Q: The target is a CsbD-like domain-containing protein from Pseudanabaena, possibly just one domain of it: MSLPERAKAAAKNIEGKIEEVVGNITHDSSKQSEGQAKQVEANVRNAAEDVKDAAKDVADIVKEKAKNVAESVKNKAKDVKNAID

The starting design is an 86-residue minibinder: SDDENVTLKEVIADLRKLRRQIDKGEISHTDAGRKLIRAARRLRRATDNEPDDDKLITEATLLLADVAIRFLKKTIESIKASEANQ

Backbone model:
């Protein structure tokens, strides 16, 4: 999945899980509500880590492509310099 | 209408304001939850409107998660305080 798709999936998951917590707490403030809220917090942390990983993958790809472009430009500049001898 | 053209920067600003309100206790639990749900929906729309802004997409999404976690921690604290009075 692309970064935008992973971000939207995370946002959709957060939306639904928070809606569940809000709905359940208005009905019951027991230990089950605490357990559910802790479970949702863990789920949100996992979604955030997925987005962090996707963003890092994109950044690494961009860095690798920038390195390849810079090397190609340098090699073409050397070729032009040599050709005008 | 506002949701149709929402930007990532607007969502980030809304989330920062909500974070402050939650941290300071200046918003009810119900209102915080509603605003968080709305912010998540607006984030999805803003991402569709600006799908190439990887840095702002990442910032907005991690901020949404941060605010959600703060909301949930306040929820847990409230439940624990209620149980301690029994």
């Amino acid at each position: 999945m692309s970064l935008p798709e992973r971000a939207k999936a995370a946002a959709k998951n957060i939306e639904g899980k928070i809606e569940e917590v809000v709905g359940n707490i208005t009905h019951d403030s027991s230990k089950q509500s605490e357990g559910q809220a802790k479970q949702v917090e863990a789920n949100v942390r996992n979604a955030a880590e997925d987005v962090k990983d996707a963003a890092k993958d994109v950044a690494d790809i961009v860095k690798e492509k920038a390195k390849n472009v810079a090397e190609s430009v340098k090699n073409k500049a050397k070729d032009v310099k040599n050709a005008i001898d | 209408s506002d949701d149709e053209n929402v930007t990532l920067k607007e969502v980030i600003a809304d989330l920062r304001k909500l974070r402050r309100q939650i941290d300071k206790g200046e918003i009810s639990h119900t209102d915080a939850g509603r605003k968080l749900i709305r912010a998540a929906r607006r984030l999805r729309r803003a991402t569709d409107n600006e799908p190439d802004d990887d840095k702002l997409i990442t910032e907005a999404t991690l901020l949404l998660a941060d605010v959600a976690i703060r909301f949930l921690k306040k929820t847990i604290e409230s439940i624990k305080a209620s149980e301690a009075n029994q």

How does it sit?

A: Its second and third helices lie against the target's helices. The second follows the target from Pro4 to Glu19, with binder Arg41 and Arg44 forming salt bridges to Glu15. The third covers a largely nonpolar strip that includes target Ile14, Ile18, Val44 and Val51. All structures here are computed, and every effect reflects a model's assessment of the interface, with nothing measured.

Q: The first trial puts tryptophan in place of Ala40 and valine in place of Arg44, both on the second helix. What happens?

A: The predicted effect is strongly negative. Ala40 rests on target Glu15, and tryptophan spreads onto Ala11 and Ile14 as well, while binder Leu64 loses Ile14. Valine keeps target Lys8 and Lys12 but gives up Ala11 and the Glu15 salt bridge. Crowding, lost charge pairing or both could be responsible.

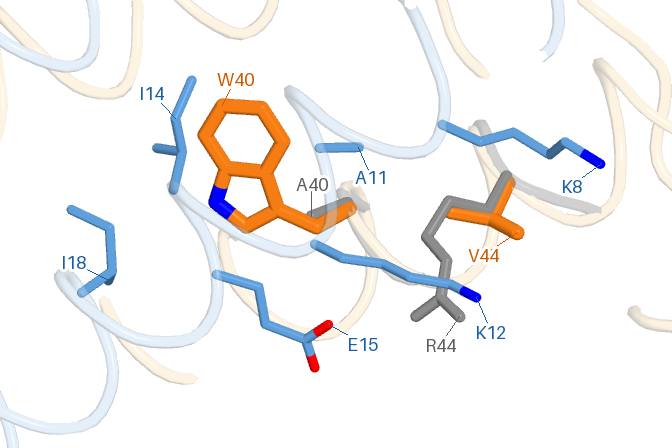
Binder Trp40 and Val44 near target Ala11, Ile14 and Glu15, with old side chains gray, new ones orange and target residues blue. Each close-up shows one of several predicted models, with close polar atoms joined by dashes; the description keeps to bonds found in a majority of the models.

Q: What about aspartate in place of Ala40, with isoleucine in place of Glu83?

A: The predicted effect is sharply negative, and the model cannot place the binder reliably. Aspartate would bring a negative charge beside target Glu15. Isoleucine, at the third helix's end, cannot make Glu83's hydrogen bond to the backbone of target Lys31. Without a dependable structure, either explanation is conjecture.

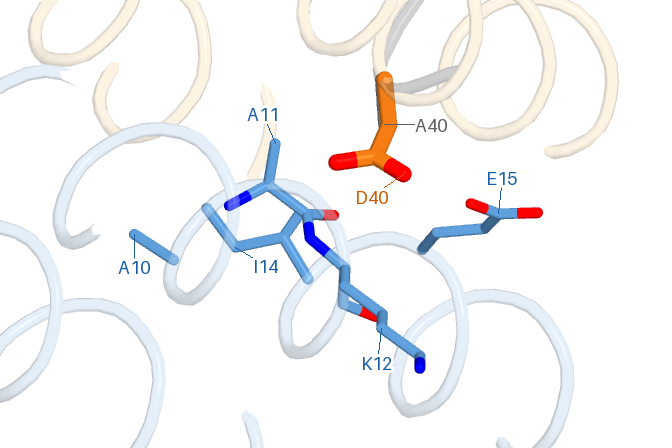
Binder Asp40, overlaid on the earlier pose, near target Ala11 and Glu15.

Q: And tryptophan in place of Ala68, with valine in place of Glu83?

A: Again the predicted effect is strongly negative, with no trustworthy pose. Ala68, midway along the third helix, only grazes target Ile14, Ile18 and Val44. That gap may be too small for tryptophan, though Glu83's hydrogen bond goes too.

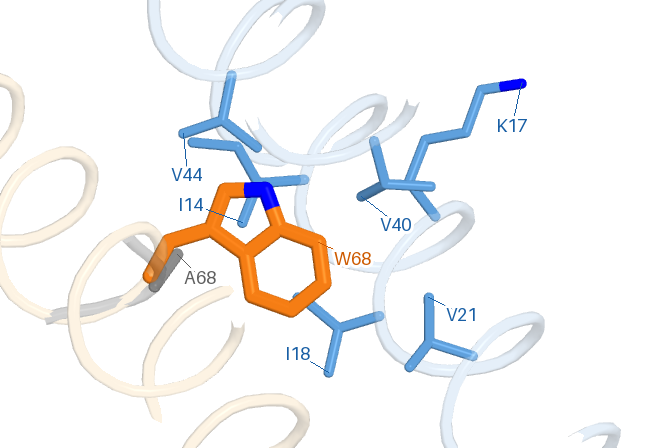
Binder Trp68, overlaid on the earlier pose, among target Ile14, Ile18 and Val44.

Q: How does tryptophan in place of Ile79 do, with tyrosine in place of Glu83?

A: The predicted effect is neutral. Position 79 moves from target Ser33 and Glu34 to Asp28, Ala37 and Val40, hydrogen bonding to Ala37's backbone. Tyrosine exchanges the Lys31 bond for contact with Ala37. This end of the helix seems to accept rings without profiting, and the starting design remains the baseline.

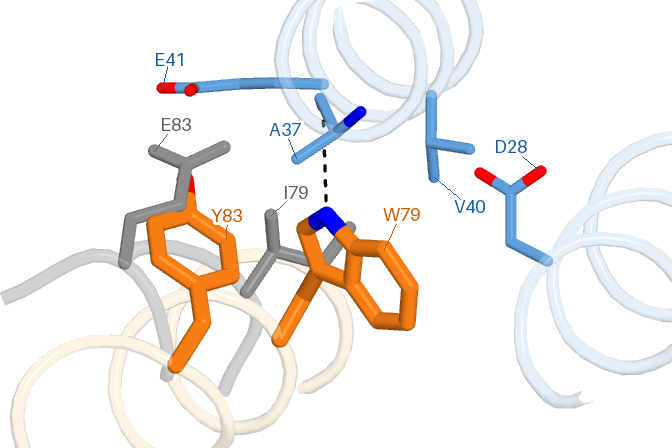
Binder Trp79 and Tyr83 beside target Asp28, Ala37 and Val40.

Q: What comes of isoleucine in place of Thr47 and phenylalanine in place of Leu62?

A: The predicted effect is positive, and both edits enter the baseline. On the second helix, isoleucine keeps target Pro4 and Lys8 and adds Ala7. On the third, Leu62 lies against target Ala48, Val51 and Lys52, whereas phenylalanine covers Ala55, Val58 and Ala59, so that helix meets the target further along. Better nonpolar coverage is a plausible reason, though neither edit can be credited alone.

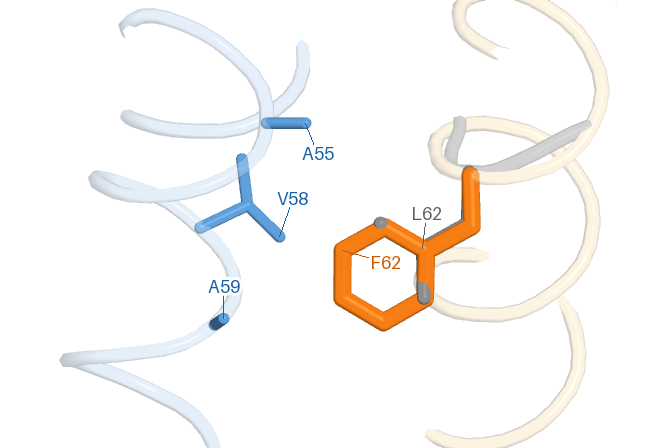
Binder Phe62 against target Ala55, Val58 and Ala59.

Q: From there, what about serine in place of Ala68 and aspartate in place of Glu83?

A: This pair is neutral in its predicted effect. Ala68 now touches target Ile18 and Val51, and serine keeps only Val51. Glu83 now sits near the like-charged target Glu41, while the shorter aspartate makes no lasting contact. A small loss and a small relief may cancel.

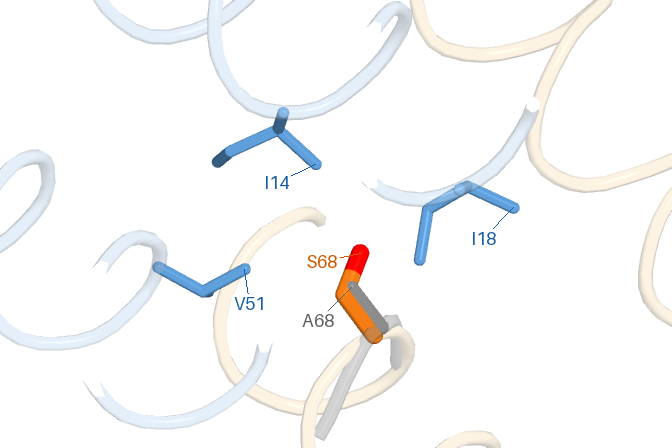
Binder Ser68 with target Ile14, Ile18 and Val51.

Q: Take leucine in place of Gly33 and arginine in place of Leu72. What follows?

A: A strongly negative predicted effect, with a shifted pose. On the second helix, Leu33 presses on target Ile18 and Val22, which glycine hardly reaches. On the third, Leu72 nestles among target Ile18, Val21, Val44, Ala47 and Ala48. Arginine keeps only Ala48, pairing with Glu49 but approaching Lys52. A salt bridge probably cannot replace that hydrophobic cluster, and the bulk at 33 may add strain.

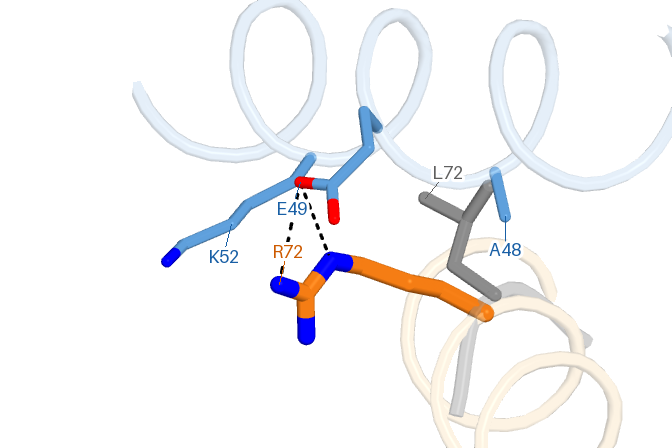
Binder Arg72 near target Ala48, Glu49 and Lys52.

Q: What does tyrosine in place of Leu64 do, alongside tryptophan in place of Thr75?

A: The predicted effect is negative. Tyrosine touches the same target residues as leucine, Ala11 and Ile14. Tryptophan trades target Ile25 and Val44 for Val21 and Val22, and binder Arg41 stops leaning on Glu15. These third-helix sites may lack room for large rings.

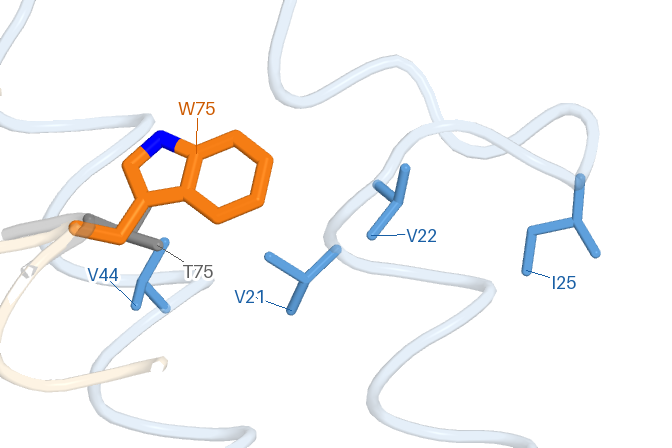
Binder Trp75 with target Val21, Val22, Ile25 and Val44.

Q: And valine in place of Thr75, with arginine in place of Lys80?

A: Here the predicted effect is positive, so both are carried forward. Valine drops target Ile25 but keeps Val44, offering a methyl where threonine has a hydroxyl. Further along the helix, Lys80 merely touches target Glu41, whereas arginine forms a salt bridge with it, although both sit near target Arg45. Either change in chemistry could explain the gain.

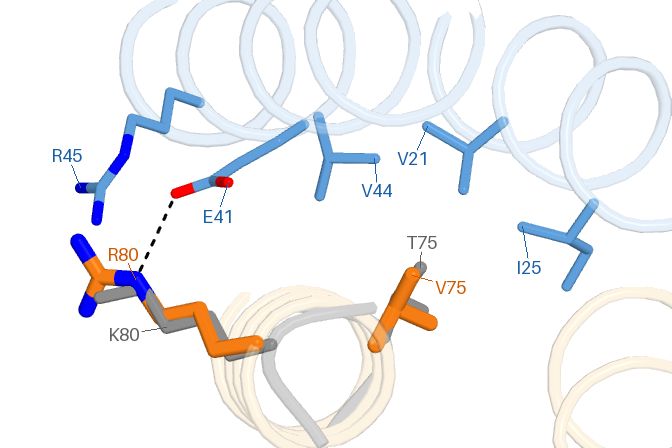
Binder Val75 and Arg80 near target Glu41, Val44 and Arg45.

Q: How about tyrosine in place of both Ile37 and Thr58?

A: The predicted effect is negative. On the second helix, Tyr37 keeps target Glu15, Ile18 and Glu19 and adds Val22. On the third, Tyr58 touches target Val62, as threonine does. Those contacts do not explain the decline.

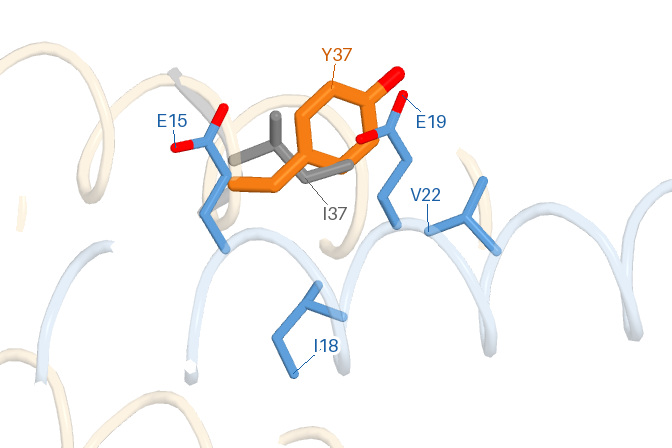
Binder Tyr37 beside target Glu15, Ile18, Glu19 and Val22.

Q: What of phenylalanine in place of His29 and tryptophan in place of Phe71?

A: The predicted effect is negligible. Either ring at 29, early in the second helix, only brushes target Ile25. On the third, Trp71 adds target Val22 to Ile18 and Val21, but binder Ala68 loses Val51, perhaps offsetting it.

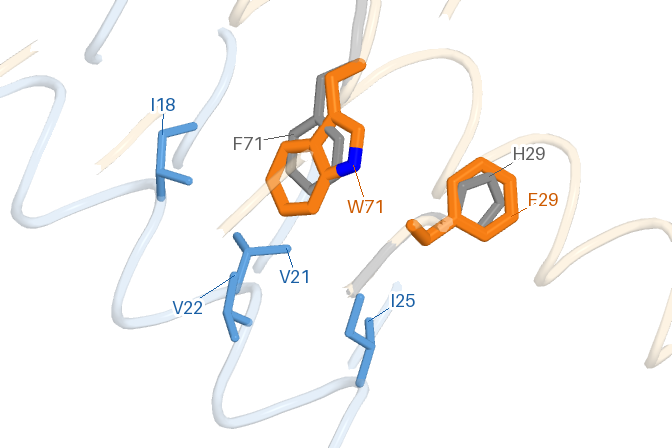
Binder Trp71 and Phe29 with target Ile18, Val21, Val22 and Ile25.

Q: Suppose the trial has lysine in place of Arg44 and leucine in place of Ala65?

A: Its predicted effect is negative. Lysine preserves arginine's contacts, including the bridge to target Glu15. Ala65, on the third helix, skims target Ile14, Val51 and Ala55; leucine presses on all three plus Ala54, while binder Ile37 loses Glu15. The larger side chain may wedge the helices apart.

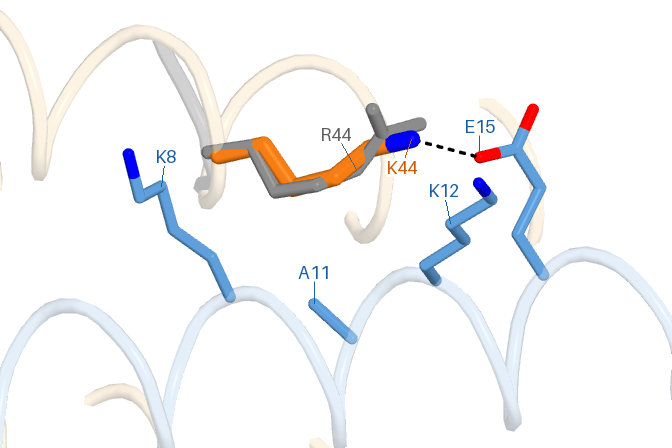
Binder Lys44 with target Lys8, Ala11, Lys12 and Glu15.

Q: And leucine in place of Phe71, with lysine in place of Glu83?

A: The predicted effect is neutral. Leucine lets go of target Ile18 and Val21. Lysine removes the like-charge pairing with target Glu41 but scarcely reaches it or Lys38. Phe71 looks dispensable, unless the charge reversal masks its loss.

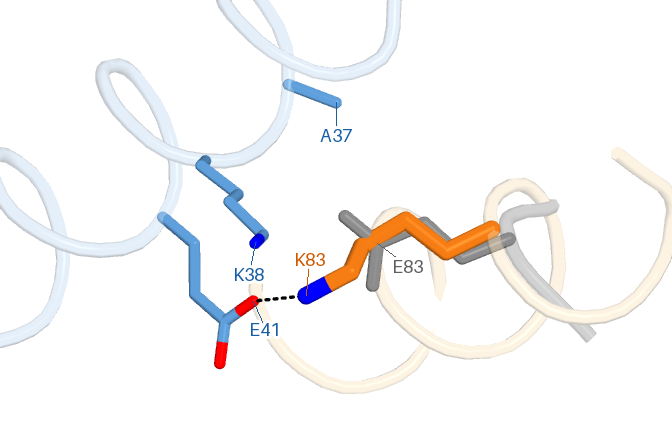
Binder Lys83 near target Lys38 and Glu41.

Q: What happens with lysine in place of Ala40 and isoleucine in place of Ala65?

A: The predicted effect is heavily negative. Lysine bridges to target Glu15 and reaches Ala11 and Lys12, but binder Arg44 loses those last two, and Arg41 no longer rests on Glu15. Isoleucine pushes against target Ile14 and Ala55. Both alanines may occupy spaces too tight for more.

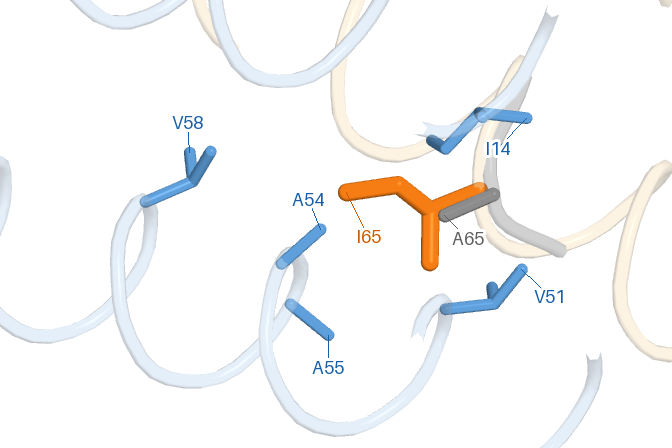
Binder Ile65 among target Ile14, Val51 and Ala55.

Q: How do methionine in place of Leu36 and tryptophan in place of Arg44 fare?

A: Their predicted effect is neutral. Methionine, on the second helix, keeps leucine's contact with target Ile18. Tryptophan lies on target Lys8 and Lys12, giving up Ala11 and the Glu15 bridge. That bridge therefore seems optional, which casts more suspicion on Trp40 in the first trial.

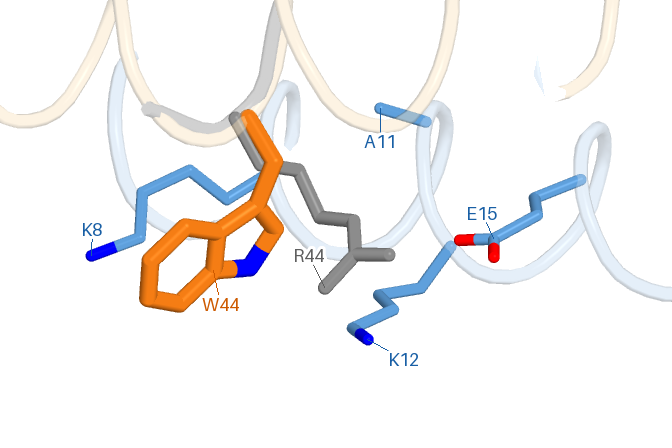
Binder Trp44 with target Lys8, Ala11, Lys12 and Glu15.

Q: What about tryptophan in place of Thr58 and tyrosine in place of Ala65?

A: The predicted effect is negative. Tryptophan extends from target Val62 to Leu3, Arg6 and Val58, and tyrosine contacts Ala10, Ile14, Ala54, Ala55 and Val58. However, binder Ile57 loses target Pro4, and binder Thr61 loses Ala7 and Val58. The rings seem to displace their neighbors.

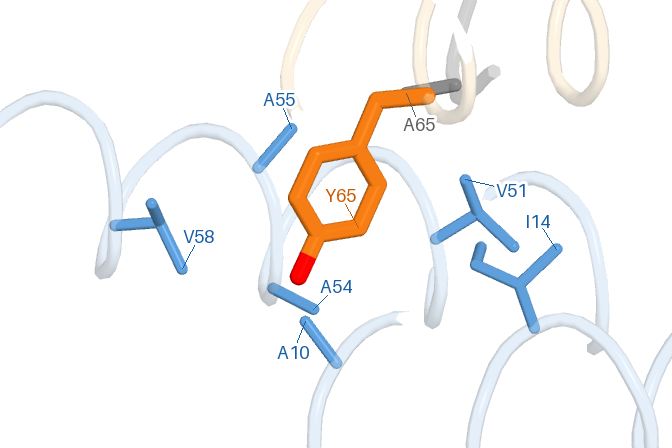
Binder Tyr65 among target Ala10, Ile14, Ala55 and Val58.

Q: And tyrosine in place of Phe62, with isoleucine in place of Leu72?

A: These modest edits have a negative predicted effect. Tyrosine hydrogen bonds to the backbone of target Ala59 but leaves Ala55 and Val58. Isoleucine keeps leucine's target partners except Val21. Both thin the nonpolar packing, which may outweigh the new bond.

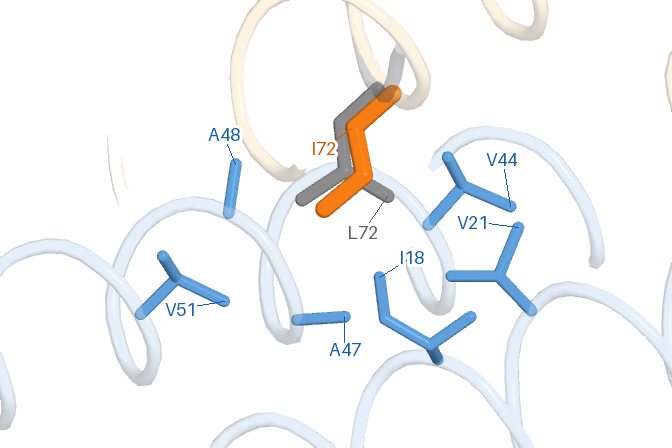
Binder Ile72 among target Ile18, Val44, Ala47 and Ala48.

Q: What results from glutamine in place of His29 and serine in place of Thr58?

A: Essentially no predicted effect. Glutamine, like histidine, just grazes target Ile25. Serine loosens the contact with target Val62, and binder Phe62 loses Ala55. Shrinking position 58 appears easier to tolerate than enlarging it.

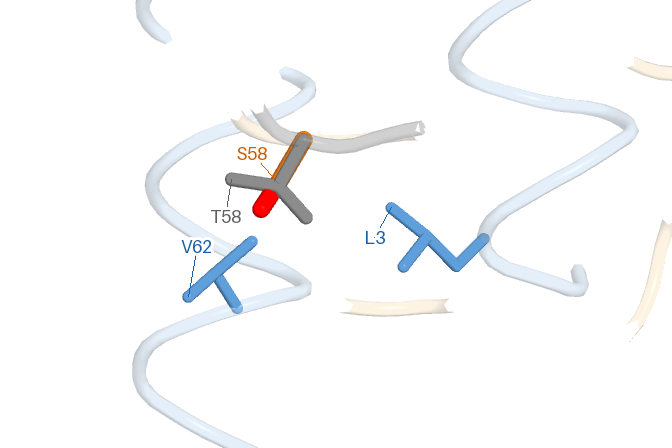
Binder Ser58 near target Leu3 and Val62.

Q: How about leucine in place of Asp54 and valine in place of Leu64?

A: The predicted effect is neutral. At the third helix's start, leucine keeps target Leu3 and swaps a salt bridge with Lys65 for contact with Pro4. Valine leaves target Ala11 and only brushes Ile14. The new packing may balance those losses.

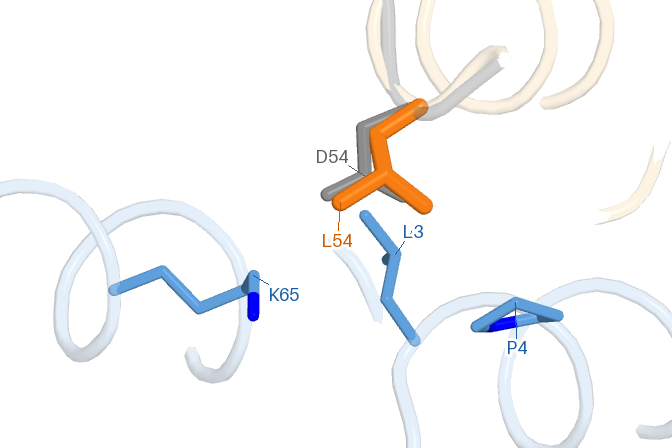
Binder Leu54 with target Leu3, Pro4 and Lys65.

Q: Which design comes out best overall?

A: The baseline carrying Ile47, Phe62, Val75 and Arg80. It is predicted to be far better than the start, with a confidently modelled interface.

Its sequence is: SDDENVTLKEVIADLRKLRRQIDKGEISHTDAGRKLIRAARRLRRAIDNEPDDDKLITEATFLLADVAIRFLKKVIESIRASEANQ

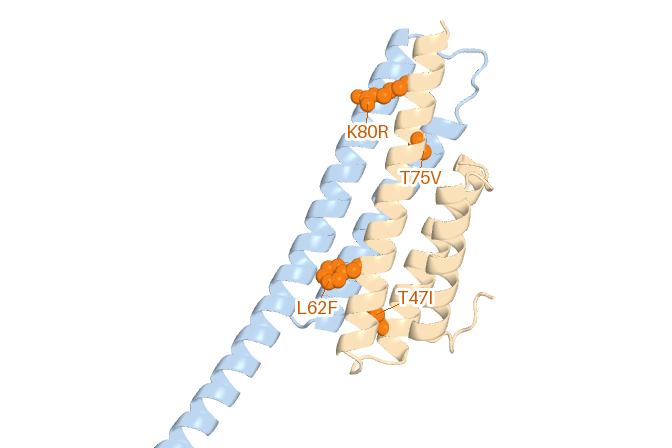
The final complex, with the target pale blue, the binder pale orange and the changed side chains as orange spheres.

Q: What does this target want from a binder?

A: The predictions favor closely fitted nonpolar side chains along its helices: Ile47 over target Pro4 and Ala7, Phe62 over Ala55, Val58 and Ala59, Leu72 in the cluster around Ile18 and Val44, and Val75 beside Val44. Positive charges flank these, with binder Arg41 pairing with target Glu15 and Glu19, and Arg80 with Glu41.

They also favor small residues at binder positions 40, 58, 65 and 68, while 29 and 71 look permissive. Avoid bulk at the small sites, large rings at 64 and 75, and charge at 40 or 72. Because the edits come in pairs, these assignments are inferences, but extra contacts alone repeatedly fail to improve the predicted interface.